Side-chain changes in a minibinder against a bacterial histidine kinase

Target sequence: MIVEFDRDLQDVLPRYLRGRQEDLGYLQLALTRKDFPSIEKISKRVADTAQKIGMTNLADIAKELVEHSMEHRQEECEAQVVKMRDFLTTVRPKFV

Starting binder sequence: SSRNYTAEQVQAMGRALWKATREKIRRVREEGRRKGLSKAEIERLVGAELDEFLRLLEELPSV

The predicted pose of the binder on its target:
């Protein structure tokens, strides 16, 4: 997936994405334990930081995960975490 | 003040924070060259500024 990203932020992008890979790992663990409070907390952090850095696709994926976790929708949370993993493994920034 | 921020406002705050960080990085590189620091030492100092940026980004108001 090619995502337009601010050229000025190019130097920070690898550091930002490493943090989100760690969050993904914690989300996957929380899913296996049905730990919805942790899923909510982590997905809010992802949505919040993604919004602030301008990665709107990631922010939207995470916002839906927040909603599903608040409602204890295990299967929907699992599907949304798969979407997040797919985004993080396929994202290719186009610097503009 | 209100706690209701739009996505555009939050992104603008992030860009402003980055602009300030870029200016800090420019000064770190200039001062490091002036002091005769090695390239490796300068890159470590720049990396610290990038880590600080990411920390401060989380502290900005949220949507």
């Amino acid at each position: 997936m090619i995502v337009e990203f601010d050229r000025d932020l190019q130097d920070v992008l690898p550091r930002y994405l490493r943090g989100r890979q760690e969050d993904l790992g914690y989300l996957q663990l929380a899913l296996t334990r049905k730990d919805f409070p942790s899923i909510e907390k982590i997905s809010k952090r992802v949505a919040d930081t993604a919004q602030k850095i301008g990665m709107t696709n990631l922010a939207d994926i995470a916002k839906e995960l927040v909603e599903h976790s608040m409602e204890h929708r295990q299967e929907e949370c699992e599907a949304q975490v798969v979407k997040m993993r797919d985004f993080l493994t396929t994202v290719r920034p186009k610097f503009v | 003040s209100s706690r209701n921020y739009t996505a555009e406002q939050v992104q603008a705050m992030g860009r402003a924070l980055w602009k300030a960080t870029r200016e800090k990085i420019r000064r770190v590189r200039e001062e490091g060259r002036r002091k005769g620091l090695s390239k490796a030492e300068i890159e470590r100092l720049v990396g610290a500024e990038l880590d600080e940026f990411l920390r401060l980004l989380e502290e900005l108001p949220s949507v």

The site on this histidine kinase is mostly helical. One stretch includes Asp8, Leu9, Asp11, Val12, Arg15 and Tyr16, with Asp6 on an adjoining strand. Another runs from Arg45 through Lys52 and Ile53 to Gly54 in a loop. The 63-residue binder meets them with two helices and a tail. All structures and binding effects described here are computed, not measured. Each mutant is made from the best design so far, called the reference.

The predicted affinity of the first mutant, R15K, is improved. In binder helix 1, lysine keeps the salt bridge that arginine makes with target Asp6. Elsewhere, binder Val10 gains contact with target Gln51, while binder Phe53 loses target Leu9. Either cation suits the aspartate, and the contacts leave lysine's advantage unclear. R15K becomes the reference.

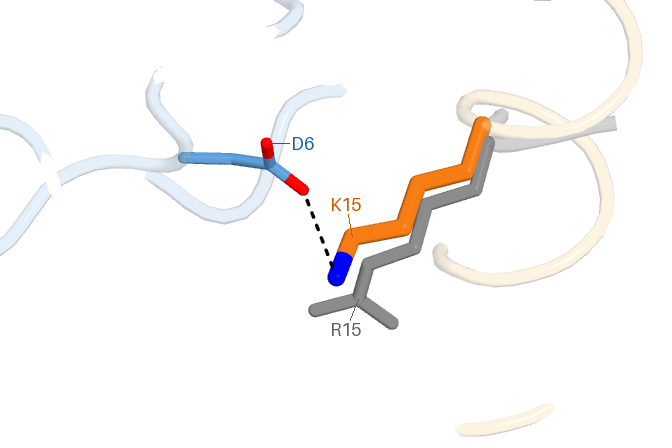
R15K beside target Asp6, with the old side chain gray, the new one orange and target residues blue. Throughout, dashed lines are the polar contacts of just the one model drawn; a bond that most other predictions lack is treated as absent in the text.

Judged against the reference, Q11I confers greatly diminished predicted binding. Glutamine and isoleucine both rest against target Gly54 from helix 1, and binder Val63 gains contact with target Gln51. These contacts do not explain the loss.

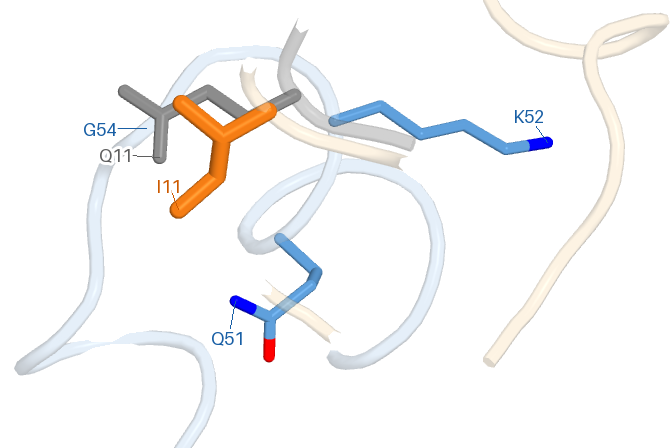
Q11I with target Gln51, Lys52 and Gly54.

With A7Q/L57F/L60Q included, the binder is expected to underperform the reference by far. No reliable bound structure emerges. In the reference, binder Ala7 touches target Gln51, while Leu57 and Leu60 lie against target Lys52 and hydrogen-bond to it through their backbones. Disturbing both leucines may be costly, but the changes cannot be separated.

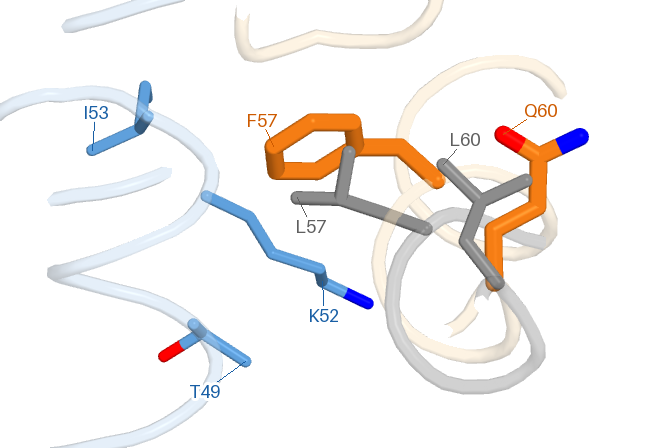
L57F and L60Q with target Thr49, Lys52 and Ile53.

As for G47W, the binder ends up binding much worse in the model. Glycine in helix 2 only grazes target Arg15, and tryptophan does no more. The large ring apparently finds no useful surface, though the size of the loss is unexplained.

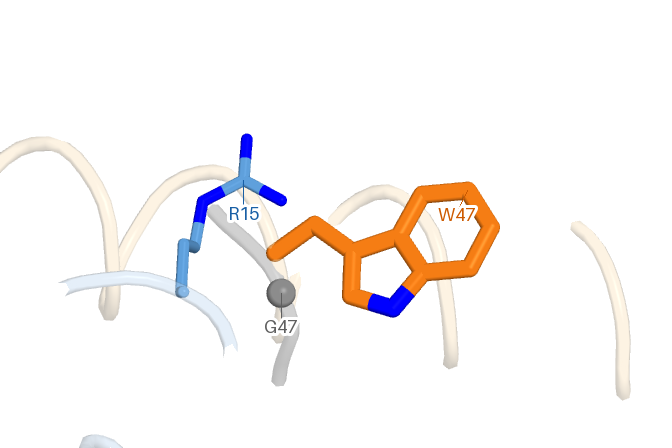
G47W near target Arg15.

G47R/D51P/E58Q is a large loss for predicted binding, and the binder cannot be placed with confidence. The changes put a positive charge near target Arg15 and remove the acids that pair with target Arg15 and Arg45. Proline may also disrupt helix 2. Any of these could contribute.

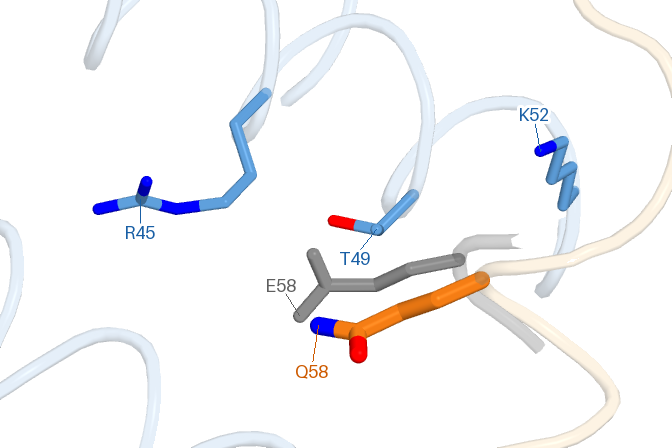
E58Q with target Arg45, Thr49 and Lys52.

A7G, in helix 1, has a roughly neutral influence on computed binding. Removing the methyl group leaves only a glancing contact with target Gln51, suggesting that this packing matters little. The reference keeps alanine.

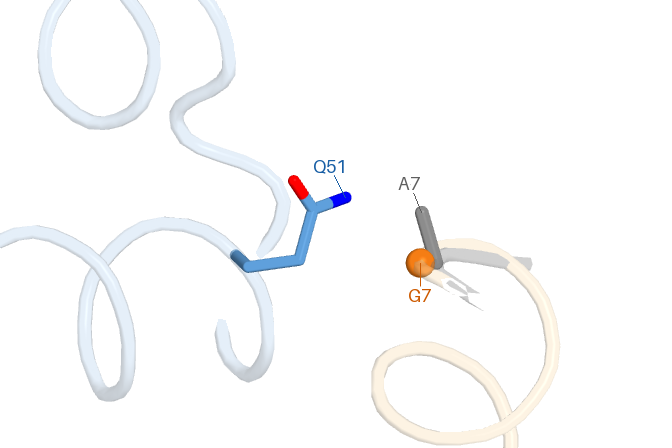
A7G near target Gln51.

For K15Y/W18R/R22S, predicted affinity is compromised. In helix 1, Tyr15 loses the salt bridge to target Asp6. Arg18 pairs with target Asp8 but gives up tryptophan's packing on Val12. Ser22 trades a salt bridge to Asp8 for a hydrogen bond to target Asp11. The new polar contacts seem not to repay what is lost.

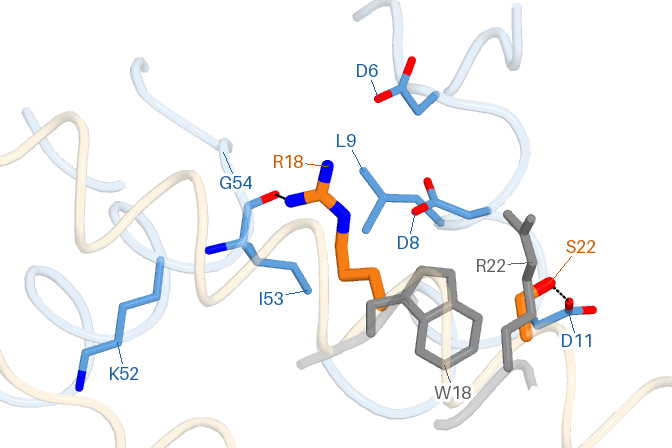
W18R and R22S with target Asp6, Asp8, Leu9, Asp11, Lys52, Ile53 and Gly54.

Compared with the reference, L50D confers much weaker modelled binding. Leucine in helix 2 covers target Val12 and Arg15, whereas aspartate reaches only Arg15. Binder Trp18 also shifts, losing its hydrogen bond to the backbone of target Asp8. A short, charged side chain is probably a poor neighbor for the hydrophobic valine.

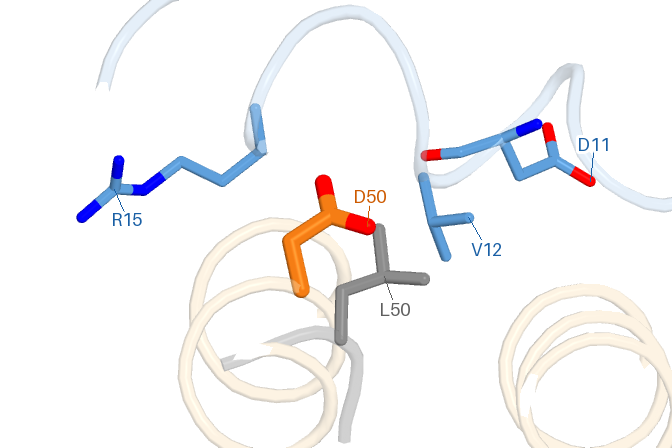
L50D with target Asp11, Val12 and Arg15.

As long as L60M is included, the binder is predicted to trail the reference badly. Methionine in the tail keeps both the packing and the backbone hydrogen bond with target Lys52. Leucine's branched, less flexible shape may fit better, but the contacts show no clear cause.

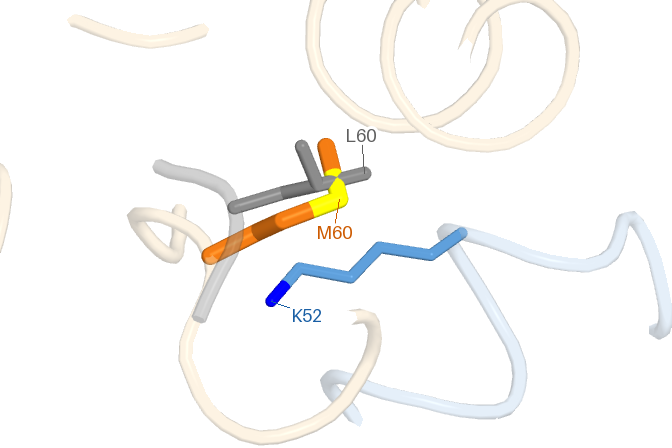
L60M beside target Lys52.

With L50T/E58R/S62N, the binder ends up with far poorer predicted binding. Thr50, like aspartate before it, fails to reach target Val12. Arg58 replaces a salt bridge with a like charge close to target Arg45. Both are plausible liabilities, although Asn62 in the tail keeps the hydrogen bond to target Asp48 and adds one to Lys52.

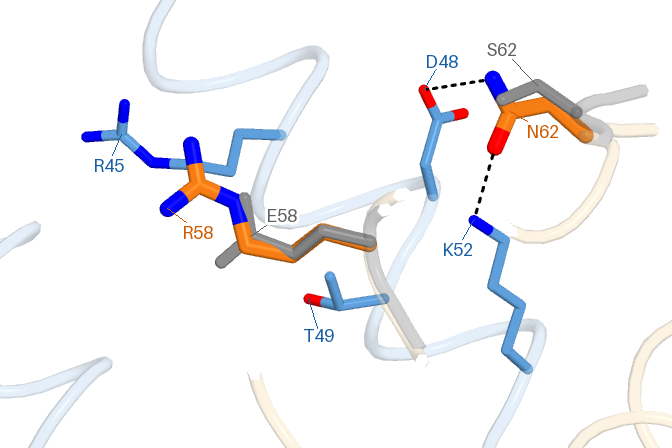
E58R and S62N with target Arg45, Asp48, Thr49 and Lys52.

V10Y/K15N/G47Y is a severe loss for computed binding. Tyr10 retains valine's contacts and adds a hydrogen bond to target Asp48, and Tyr47 reaches target Asp11. However, Asn15 cannot form the salt bridge with target Asp6, and binder Trp18 loses its bond to the Asp8 backbone. These losses may outweigh the additions.

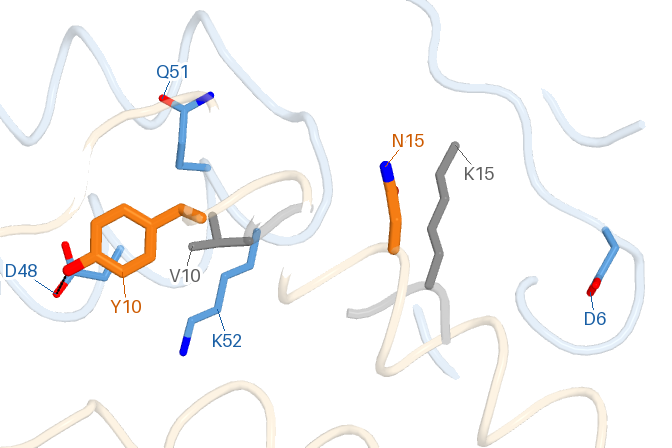
V10Y and K15N with target Asp6, Asp48, Gln51 and Lys52.

Q11I/A20K/L50Q favors binding to the target in the prediction. Ile11 still touches target Gly54, and position 20 has no lasting target contact as either residue. Gln50, longer than aspartate or threonine, keeps leucine's packing on target Val12 and Arg15 and adds a hydrogen bond to the Asp11 backbone. The backbone of binder Gly47 now bonds to target Arg15. Since Q11I alone is strongly unfavorable, its companions presumably compensate, though neither is tested alone. All three changes enter the reference.

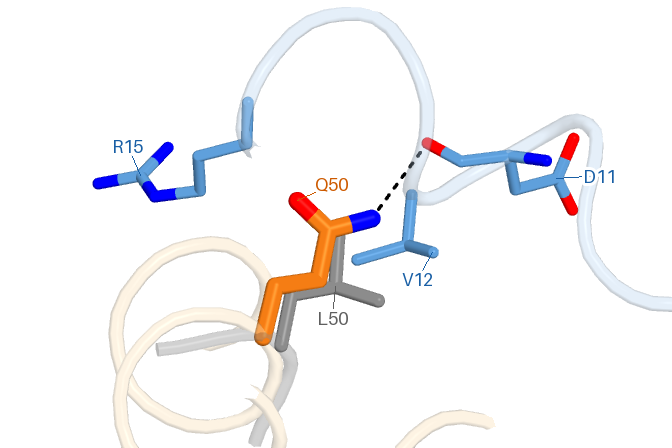
L50Q with target Asp11, Val12 and Arg15.

Predicted affinity for L54G is severely compromised. Leucine in helix 2 lies across target Val12, Arg15 and Tyr16, and glycine holds none of these contacts. Binder Trp18 also slips off Val12. The change probably hollows out the hydrophobic center of the interface and may loosen the helix.

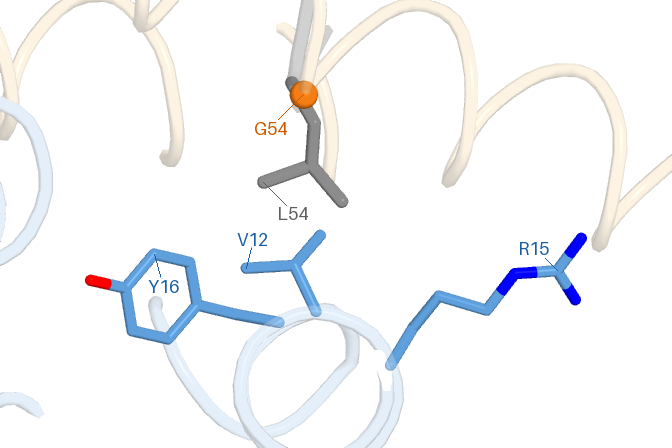
L54G with target Val12, Arg15 and Tyr16.

Judged against the reference, A7P/G14A/E49K confers improved predicted binding. Pro7, like the alanine it replaces, just brushes target Gln51. Ala14 adds a light touch on target Leu9, and position 49 makes no persistent target contact before or after. Binder Lys15 gains packing on Leu9 and a salt bridge to target Asp8, while binder Arg22 loses its own. Alanine may steady helix 1, but no single change can be credited. All three are carried forward.

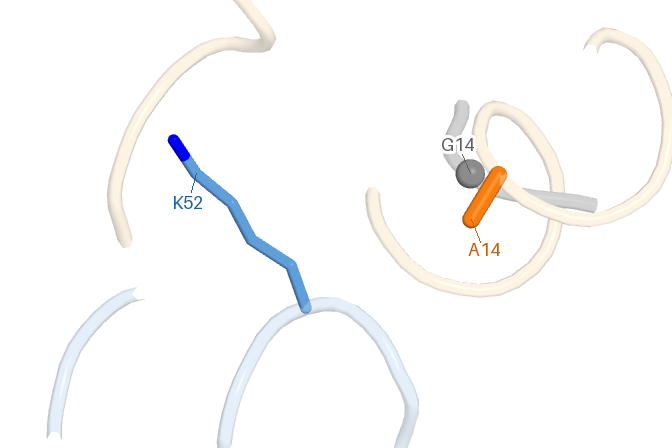
G14A near target Lys52.

With E58S included, the binder is expected to track the reference closely. Serine, at the end of helix 2, loses the salt bridge to target Arg45 and the packing on Thr49, but keeps the backbone hydrogen bond to Lys52. The salt bridge therefore appears dispensable here. Glu58 stays in the reference.

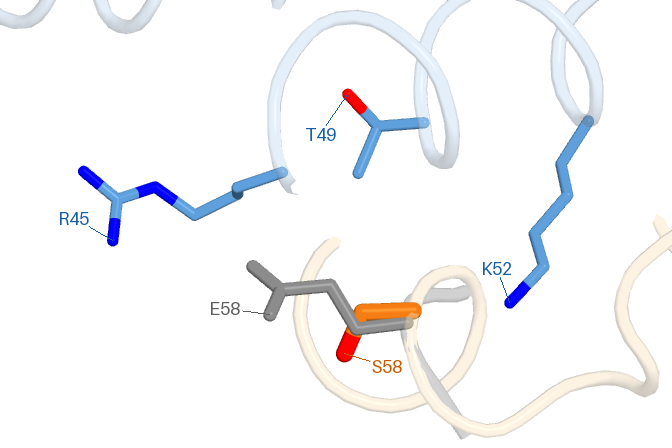
E58S with target Arg45, Thr49 and Lys52.

As for I11W/F53R/V63I, modelled binding ends up much worse. Trp11 leaves target Gly54 for Lys52 and the Gln51 backbone, while Ile63 touches Gln51 as valine does. Arg53 exchanges phenylalanine's packing on target Val12 for a salt bridge to Asp11, and binder Lys15 loses target Asp8 and Leu9. Uncovering the valine is one plausible cause.

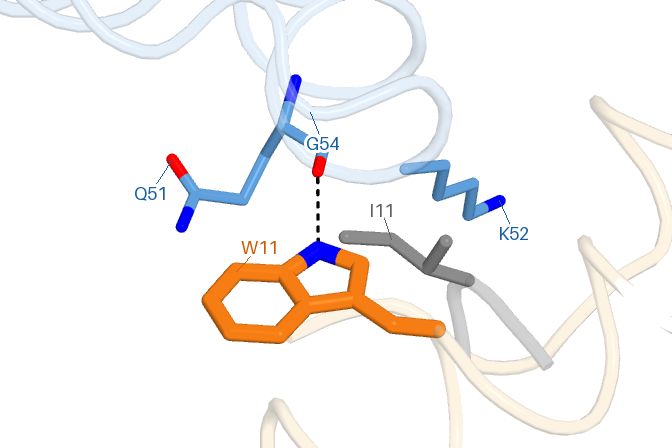
I11W with target Gln51, Lys52 and Gly54.

The best design overall carries A7P/Q11I/G14A/R15K/A20K/E49K/L50Q. It is predicted to bind far better than the starting design, with a confidently modelled interface.

Final binder sequence: SSRNYTPEQVIAMAKALWKKTREKIRRVREEGRRKGLSKAEIERLVGAKQDEFLRLLEELPSV

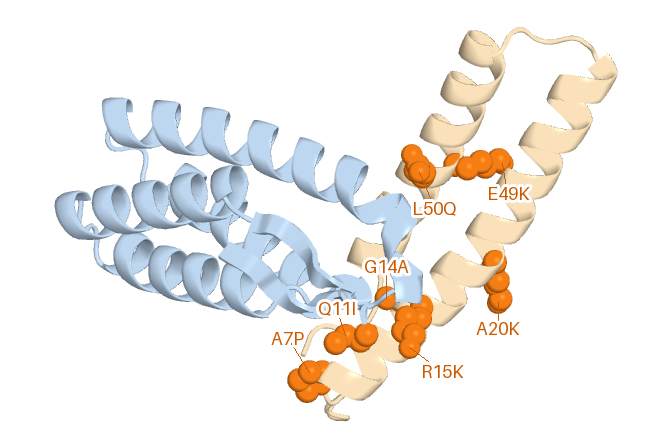
The final complex, with the target pale blue, the binder pale orange and side chains that differ from the start as orange spheres.

For this target, the predictions favor hydrophobic cover around Val12, supplied by binder Trp18, Phe53 and especially Leu54. Binder position 50 seems to need a side chain long enough to join them, such as leucine or glutamine. Charge pairs flank this patch: binder Lys15, preferred over arginine, meets target Asp6 and Asp8, and binder Asp51 meets target Arg15. Binder Leu57 and Leu60 hold target Lys52 through packing and backbone hydrogen bonds, and even methionine is a poor substitute at 60.

Binder position 7 tolerates small residues, and position 58 accepts serine. The predictions disfavor tryptophan at 47, aspartate at 50, glycine at 54, and Ile11 without its accompanying changes. Less certainly, because the evidence comes from combined changes, they argue against an uncharged residue at 15, proline at 51, a positive charge facing target Arg45, and trading the aromatic residues on Val12 for salt bridges.